The surface that the binder covers on its target mixes aromatic and greasy side chains with charged ones of both signs, spread over two helices, a strand and the loops between them. The target is the HalOD1 output domain-containing protein from Halegenticoccus soli, and the binder is a nanobody. Everything here, structures and binding effects alike, is computed; nothing has been measured.

Target sequence: MTTEETPRESDPSRYRLRPFELPSEGVYFAVAAAKNCSPLELQPLDVAIDPDALDALFRSDRGAEALRLTFRYCGREVVVSPDEIRVCDRRAAEPEPVDD
Starting binder, the first template: QVQLVESGGGLVQPGGSLRLSCAASGFTLGEYSTGWYRQAPGKQRELVARFGLFGKINYADSVKGRFTISGDNAKNTVYLQMNSLKPEDTAVYYCNAFPLVYGGGTYPVDYWGQGTQVTVSS

Predicted structure:
Amino acid sequence: MTTEETPRESDPSRYRLRPFELPSEGVYFAVAAAKNCSPLELQPLDVAIDPDALDALFRSDRGAEALRLTFRYCGREVVVSPDEIRVCDRRAAEPEPVDD
Amino acid sequence: QVQLVESGGGLVQPGGSLRLSCAASGFTLGEYSTGWYRQAPGKQRELVARFGLFGKINYADSVKGRFTISGDNAKNTVYLQMNSLKPEDTAVYYCNAFPLVYGGGTYPVDYWGQGTQVTVSS
Repeated sequence: MTTEETPRESDPSRYRLRPFELPSEGVYFAVAAAKNCSPLELQPLDVAIDPDALDALFRSDRGAEALRLTFRYCGREVVVSPDEIRVCDRRAAEPEPVDD
Repeated sequence: QVQLVESGGGLVQPGGSLRLSCAASGFTLGEYSTGWYRQAPGKQRELVARFGLFGKINYADSVKGRFTISGDNAKNTVYLQMNSLKPEDTAVYYCNAFPLVYGGGTYPVDYWGQGTQVTVSS
């Protein structure tokens, strides 16, 4: 039984940015993982948000620890944090039984 | 097996130029995001230049206008042309690649070259 590498469990709703990774590229990878496709098949990010502006906003030299940006892209809600990108399915919340 | 082999480092005077090469094997460069990073003594590793998605090229602010990344897919080689070199460019330069295409359920794995020393001194 070999566990030498701790494989990231499948969690398509969360994507941890690497220290050198641009948020705009992380969005492509995170959304592609959630949709089980290639990042190259996605619509350009700039239809939803300016990628250069996104990258500039989250530059780590500014200490933007509390910064969080939410936008819609490829039919998903995307939440960008300094070290993580979350891709939320608008239907991810389980329907609550409203008729107790 | 993925391999990245850097070359072209060396000693150069301020204001000089160097061209680094990164020869790749075991994958097609067009299917990987490739780029250059550097680590100077006493500093953290930082991005220098990277081929991103959709043909976009990303440069660190500190090298814009002086460094140019280019590639030759037929030779599976990525280049970094470094002009107007400054003493603060002194670092070990690393070639890096990770896949642009992956299915859900697998996390991208980075591949690194051995590094090549660039020293800018009078």

Residues are numbered straight along each chain, not by an antibody scheme. On the target, F20, L22, Y28, F29, P39 and L40 supply the greasy contacts, E25, D52 and D55 the negative charge, and R16, R18 and R59 the positive charge. The binder meets them mainly with CDR2 and CDR3, helped by framework residues such as Y37 against F20 and D61 in a salt bridge with R59.

The first mutant carries one substitution in CDR3, F to V at position 98. F98 rests against the target's F29. With the template as the point of comparison, the predicted binding outcome is a gain, and the mutant becomes the template. V98 still meets F29, while the binder's L47 reaches L22 and F54 reaches Q43 and P44. A smaller side chain here possibly lets its neighbors settle closer.

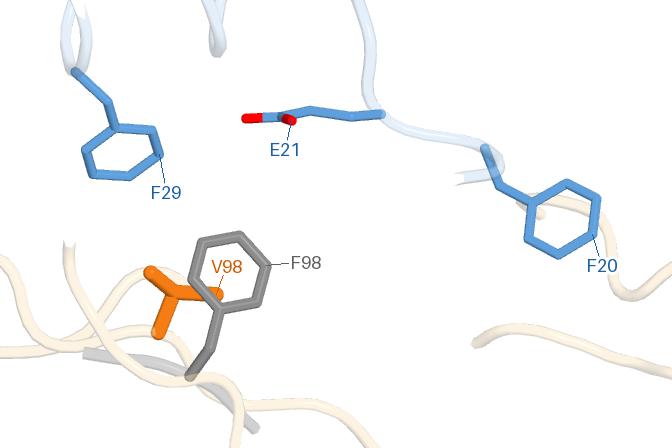
F to V at position 98, with the old side chain in gray, the new one in orange and the target's F20, E21 and F29 in blue. In every panel, a dashed line is a polar contact in that particular model; some don't hold up in repeat predictions, and the text doesn't count them.

Four substitutions come together: L to F at position 53, P to R at 99, Y to R at 107 and D to T at 110. L53 lies against the target's Y28 and P39, P99 only grazes F29, Y107 covers Y15 and A33, and D110 forms a salt bridge with R18. Binder against target, the mutant is predicted to be a large regression, so the template stays. The model cannot place it with confidence, so there are no new contacts to read. Losing the negative charge opposite R18 may contribute, but the four effects cannot be separated.

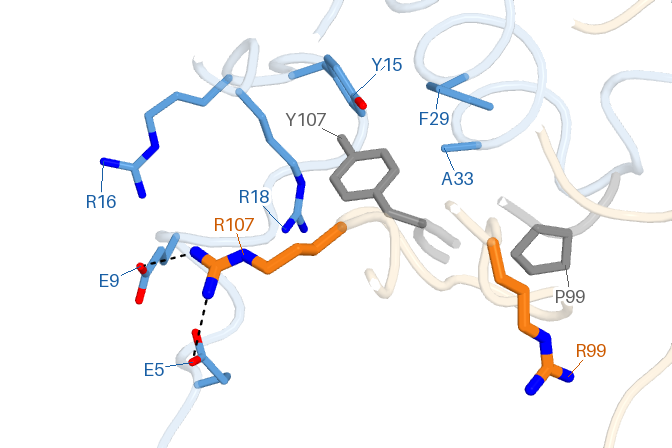
Y to R at position 107 and P to R at position 99, with the target's E5, E9, Y15, R16, R18, F29 and A33.

This mutant pairs L to F at position 100 with Y to W at 107. L100 sits against F29 and L40 and its backbone hydrogen-bonds to S38; Y107 covers Y15 and A33. The two substitutions render the binder much less sticky toward the target, by prediction, and the template is kept. Again the pose is too uncertain to interpret. Both new side chains are bulkier, so crowding is a plausible cause.

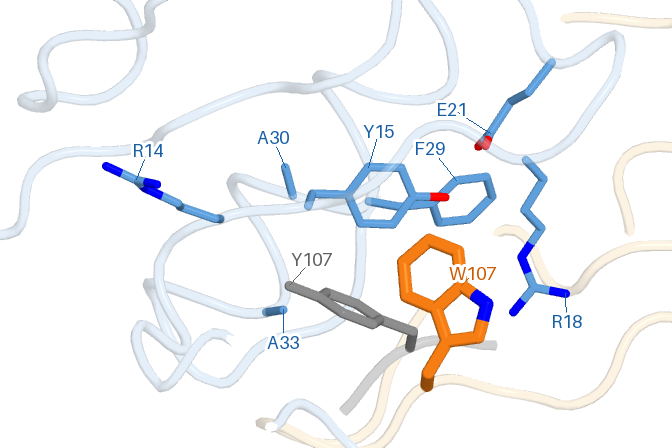
Y to W at position 107, laid onto the earlier design's pose, with the target's R14, Y15, R18, E21, F29, A30 and A33.

Here V to M at position 98 joins P to F at 108. Both old residues rest against the target's F29. The predicted outcome, measured against the template, is a large loss, and the template stands. No reliable pose emerges. Two larger side chains beside the same aromatic ring may be more than the space allows, though neither can be blamed alone.

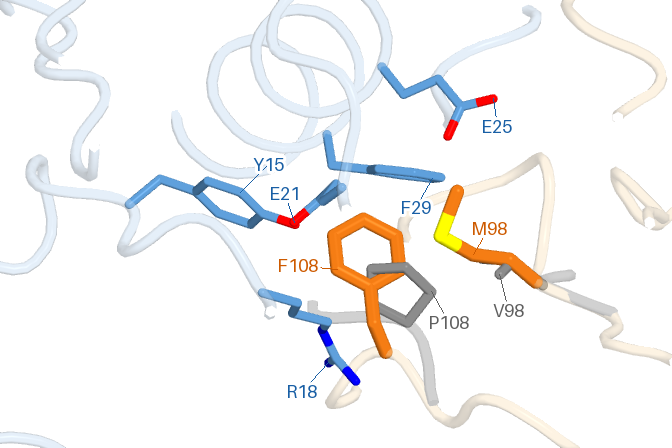
P to F at position 108 and V to M at position 98, laid onto the earlier design's pose, with the target's Y15, R18, E21, E25 and F29.

The substitutions are L to V at position 53, in CDR2, and G to D at 103, in CDR3. L53 lies against Y28 and P39; G103 has no steady contact. The mutant is predicted to be an improvement on the template and replaces it. V53 keeps both neighbors and its backbone hydrogen-bonds to E25, while D103 still touches nothing steadily. Y102 gains S38 and F54 loses Q43. These contacts do not settle which substitution helps.

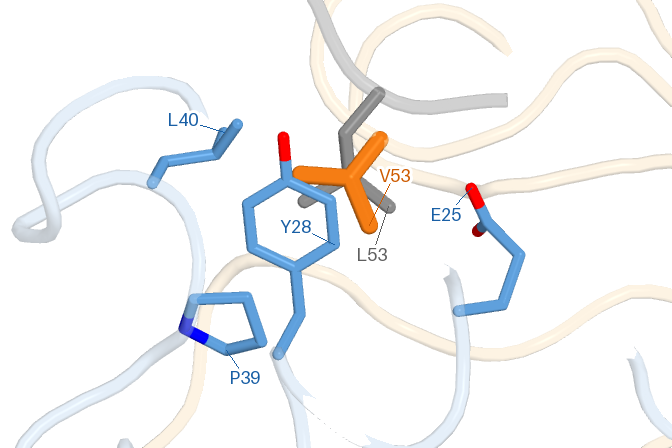
L to V at position 53, with the target's E25, Y28, P39 and L40.

Four substitutions follow: G to L at position 52, K to R at 56, Y to L at 102 and G to N at 105. G52 only brushes E25, K56 lies along P51 and pairs with D52, Y102 meets S38 and P39, and the backbone of G105 hydrogen-bonds to N36. The model renders this binder stickier toward the target, and it becomes the template. L52 now covers L22 and E25, L102 meets F29, and N105 loses its hydrogen bond. R56 keeps P51, hydrogen-bonds to S24 and bridges both D52 and D55. R50 also pairs with E25, and Y107 hydrogen-bonds to the backbone of R16. Better charge pairing is a likely contributor, but the credit is shared.

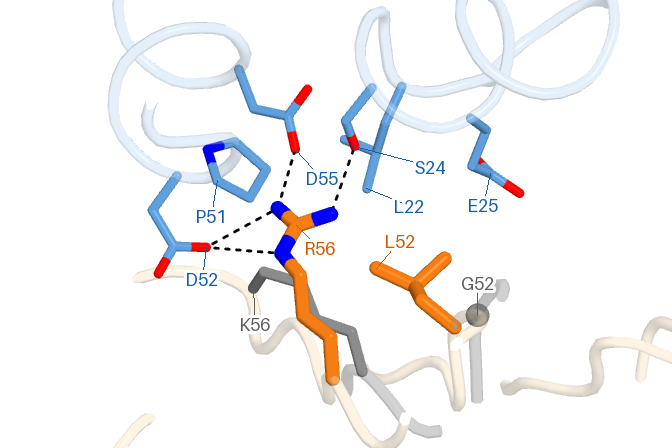
K to R at position 56 and G to L at position 52, with the target's L22, S24, E25, P51, D52 and D55.

Now R to A at position 50 accompanies L to I at 100. R50 forms a salt bridge with E25, although the like-charged R18 is close; L100 packs against F29 and L40. Compared with the template, the predicted outcome is a loss, and the template stays. A50 has no steady contact. I100 keeps L40 but not F29, and its backbone hydrogen-bonds to S38. R56 turns partly to E25, which may not make up for the missing charge at position 50.

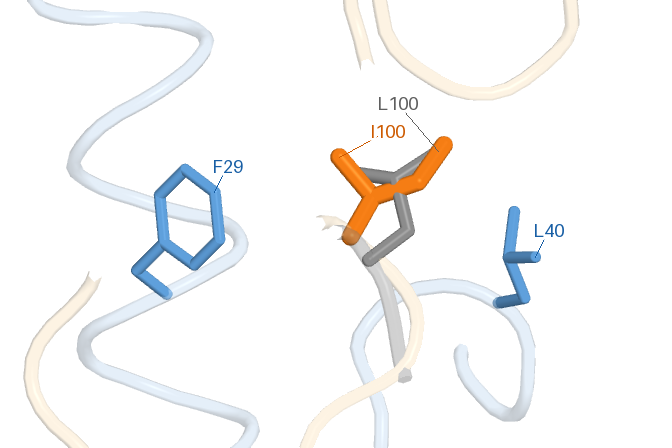
L to I at position 100, with the target's F29 and L40.

This mutant combines R to Y at position 50, N to F at 58, L to V at 100 and P to V at 108. R50 pairs with E25, N58 touches L22, L100 lies on F29 and L40, and P108 sits among Y15, R18 and F29. Binder against target, it is predicted to be a large regression, and the template is retained. The binder takes a different pose: Y50 contacts R18 and F20, F58 meets F20, V100 touches F29 and A33, and V108 keeps Y15 and F29. Giving up the charge pair with E25 may matter, but the changed pose blurs any comparison.

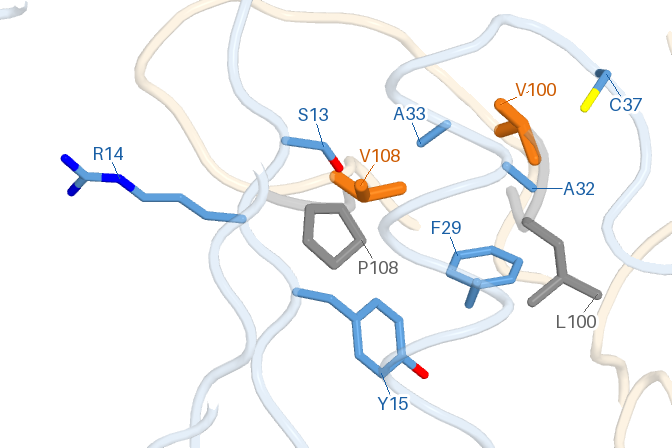
L to V at position 100 and P to V at position 108, with the old binder laid onto the new pose and the target's S13, R14, Y15, F29, A32, A33 and C37.

Two CDR3 substitutions are tried, P to F at position 99 and Y to K at 107. P99 only skims F29; Y107 packs against Y15 and R18 and hydrogen-bonds to the backbone of R16. Together they are predicted to leave the binder less sticky toward the target, and the template holds. The pose shifts, F99 finds no steady partner and K107 merely nears A33. L102 also loses F29. A positive lysine probably suits a site beside R16 and R18 poorly.

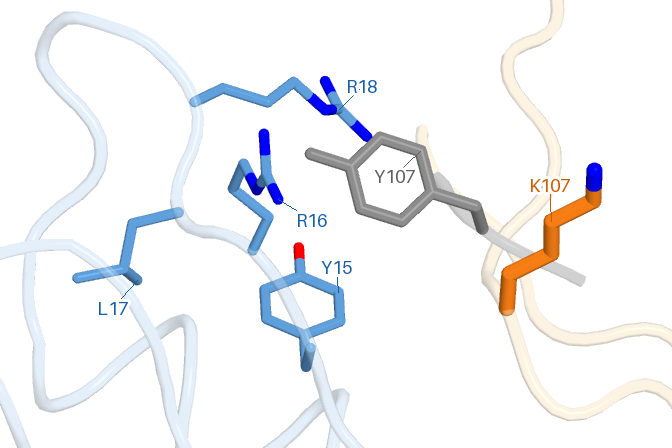
Y to K at position 107, with the target's Y15, R16, L17 and R18.

The pair here is S to D at position 33, in CDR1, and P to G at 99. S33 lies near E25 and P99 near F29, both with little contact. Against the template, the predicted outcome is a large loss, and the template stays. D33 hydrogen-bonds to Y28 and touches F29, but it also puts a negative charge close to E25, a likely source of repulsion. G99 changes little at the interface.

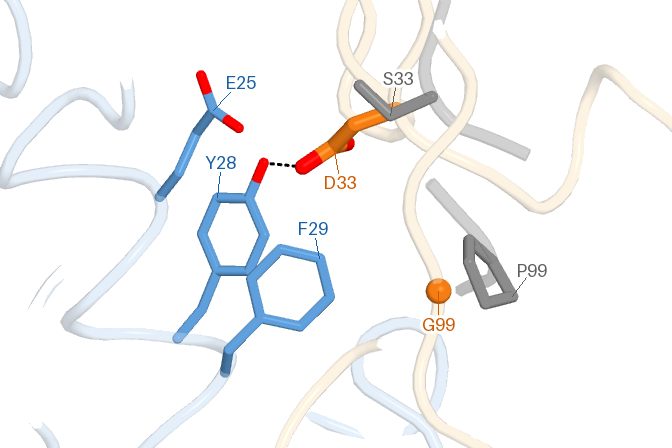
S to D at position 33 and P to G at position 99, with the target's E25, Y28 and F29.

This mutant has R to Y at position 56 and Y to I at 107. R56 bridges D52 and D55, hydrogen-bonds to S24 and lies along P51; Y107 covers Y15 and R18 and hydrogen-bonds to the backbone of R16. It is predicted to be a large regression from the template, which remains in place. Y56 keeps P51 and hydrogen-bonds to D52, but has no positive charge for the two acids, a probable cost. I107 has no steady contact, so the loss may come from either position.

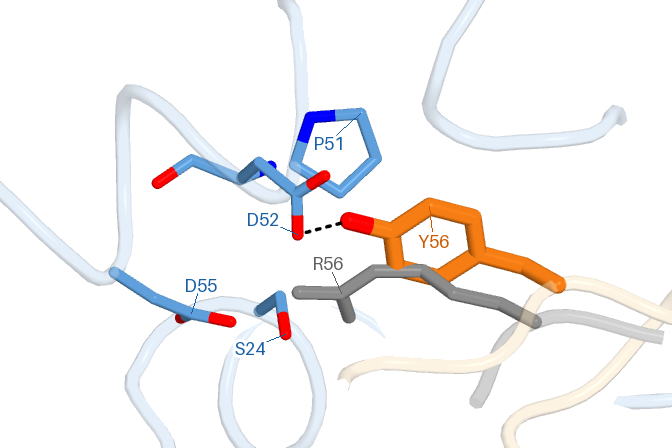
R to Y at position 56, with the target's S24, P51, D52 and D55.

The substitutions are V to L at position 53 and N to V at 58, both in CDR2. V53 rests against Y28, and N58 against L22. The pair renders the binder stickier toward the target, by prediction, and this mutant becomes the template. L53 spans Y28, P39 and L40, while V58 only skims L22 and D52, and F54 lets go of L40. The longer leucine may explain part of the gain, though nothing isolates it.

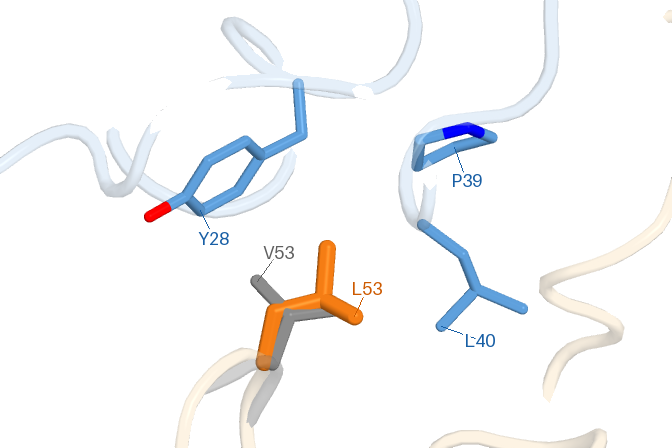
V to L at position 53, with the target's Y28, P39 and L40.

F to Y at position 54 is combined with P to A at 108. F54 lies against Y28, Q43 and P44; P108 sits among Y15, R18 and F29. The predicted outcome relative to the template is a large loss, and the template stays. Y54 keeps Y28 and P44 and hydrogen-bonds to the backbone of P39, L40 and L42. A108 has only faint contacts, and Y107 loses R16. The smaller alanine probably leaves its pocket underfilled.

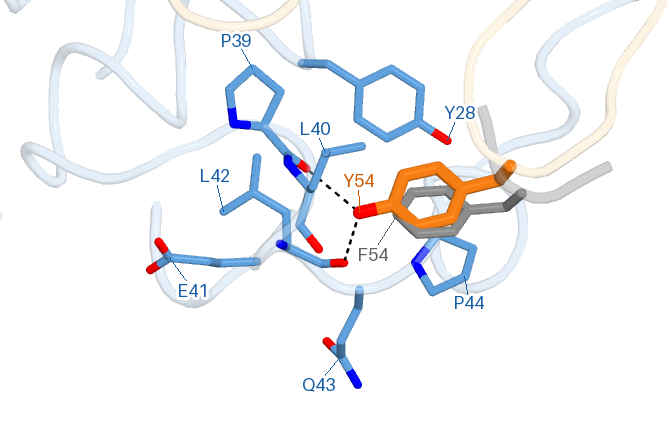
F to Y at position 54, with the target's Y28, P39, L40, E41, L42, Q43 and P44.

F to Y at position 54 is also made alone, replacing the same contacts with Y28, Q43 and P44. This mutant is predicted to bring no real change from the template, which is kept. Y54 holds all three neighbors and hydrogen-bonds to the backbone of L40 and L42, but L53 loses L40, so gain and cost may cancel. Beside the previous double mutant, this points to P108A as the costly part of that pair.

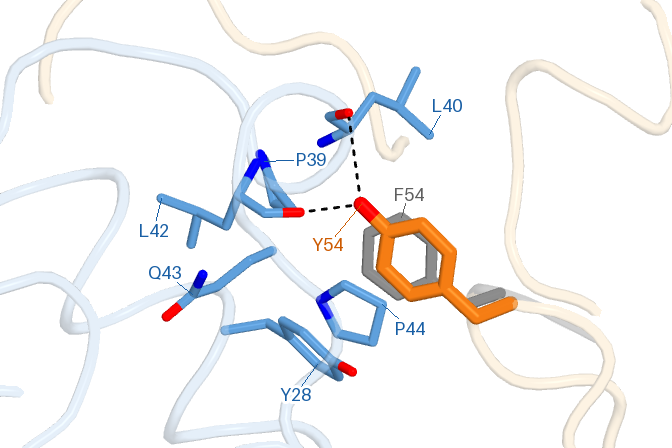
F to Y at position 54 on its own, with the target's Y28, P39, L40, L42, Q43 and P44.

Four CDR3 substitutions are made: V to I at positions 98 and 101, N to R at 105 and Y to R at 107. V98 meets R18 and F29, V101 hovers near S38 and L40, N105 has no steady contact, and Y107 covers Y15, R16 and R18 and hydrogen-bonds to the backbone of R16. The model renders this binder less sticky toward the target, and the template stays. I98 keeps its neighbors and I101 gains L40, but R105 only approaches R8 and R107 holds nothing. Repulsion from R16 and R18 may displace R107.

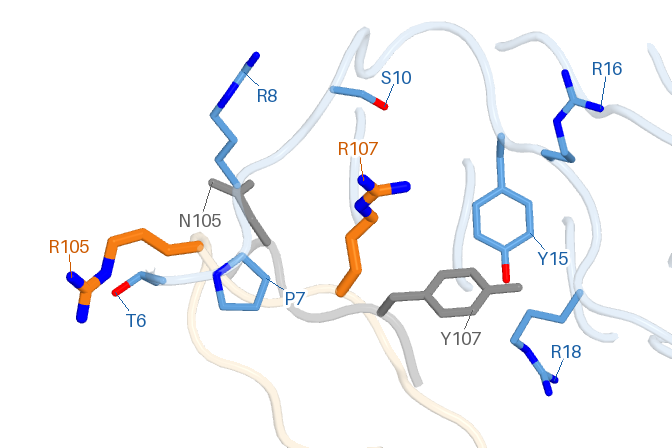
Y to R at position 107 and N to R at position 105, with the target's T6, P7, R8, S10, Y15, R16 and R18.

Both CDR2 arginines change here, R to F at position 50 and R to F at 56. R50 pairs with E25; R56 pairs with D52 and D55, hydrogen-bonds to S24 and the backbone of P51, and lies along P51. With the template as reference, the predicted outcome is a large loss, and the template is unchanged. The pose is not reliable enough to yield contacts. Phenylalanine cannot replace either arginine's charge, which is the likeliest reason.

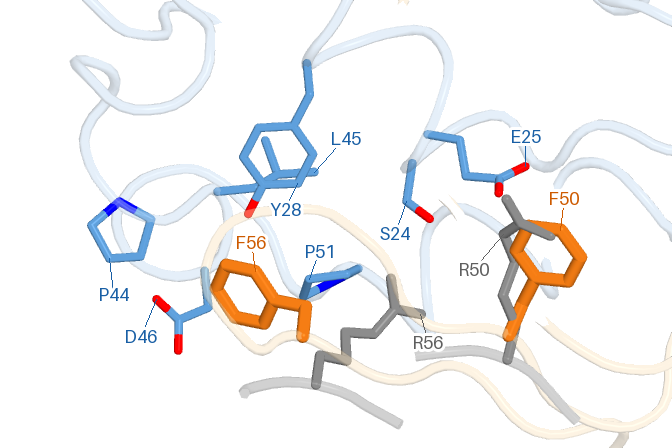
R to F at position 56 and R to F at position 50, with the target's S24, E25, Y28, P44, L45, D46 and P51.

The best design overall is therefore the mutant that brought L53 and V58, predicted to bind far better than the starting binder. It differs from the start by G52L, K56R, N58V, F98V, Y102L, G103D and G105N; position 53 has returned to its original leucine.

Final binder: QVQLVESGGGLVQPGGSLRLSCAASGFTLGEYSTGWYRQAPGKQRELVARFLLFGRIVYADSVKGRFTISGDNAKNTVYLQMNSLKPEDTAVYYCNAVPLVLDGNTYPVDYWGQGTQVTVSS

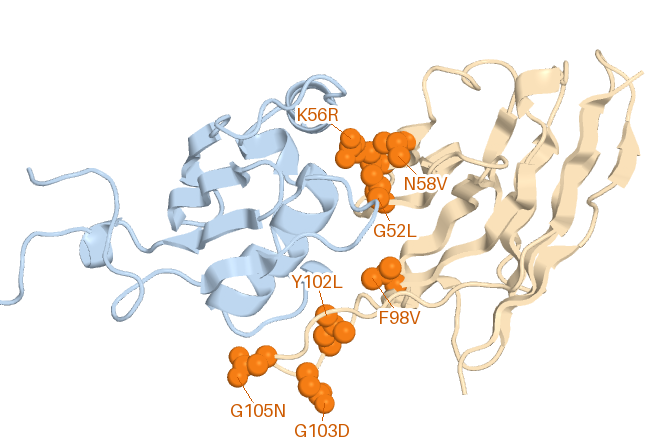
The whole final complex, with the target in pale blue, the binder in pale orange and the side chains that differ from the start as orange spheres.

What the predictions favor is a binder that matches this target's charges and fills its greasy patches without crowding them. Position 56 wants a positive side chain for D52 and D55, and position 50 an arginine for E25; every uncharged replacement at either sits in a losing mutant, though always with company. An acid at position 110 suits R18, while an acid at position 33, near E25, looks unwise. Position 107 favors tyrosine, since R, K, W and I all appear in losing mutants, and added positive charge beside R16 and R18 is best avoided.

Among the greasy positions, 98 favors a compact valine over phenylalanine, the clearest single result. Leucine serves well at 100, and at 53 leucine and valine both appear in gains, whereas phenylalanine at either appears only in large losses. Position 54 accepts F or Y about equally. Proline at 108 is worth keeping: F, V and A there all accompany large losses, and the alanine result is the best isolated. L52 and L102 arrive together in one gain, so their separate worth remains open.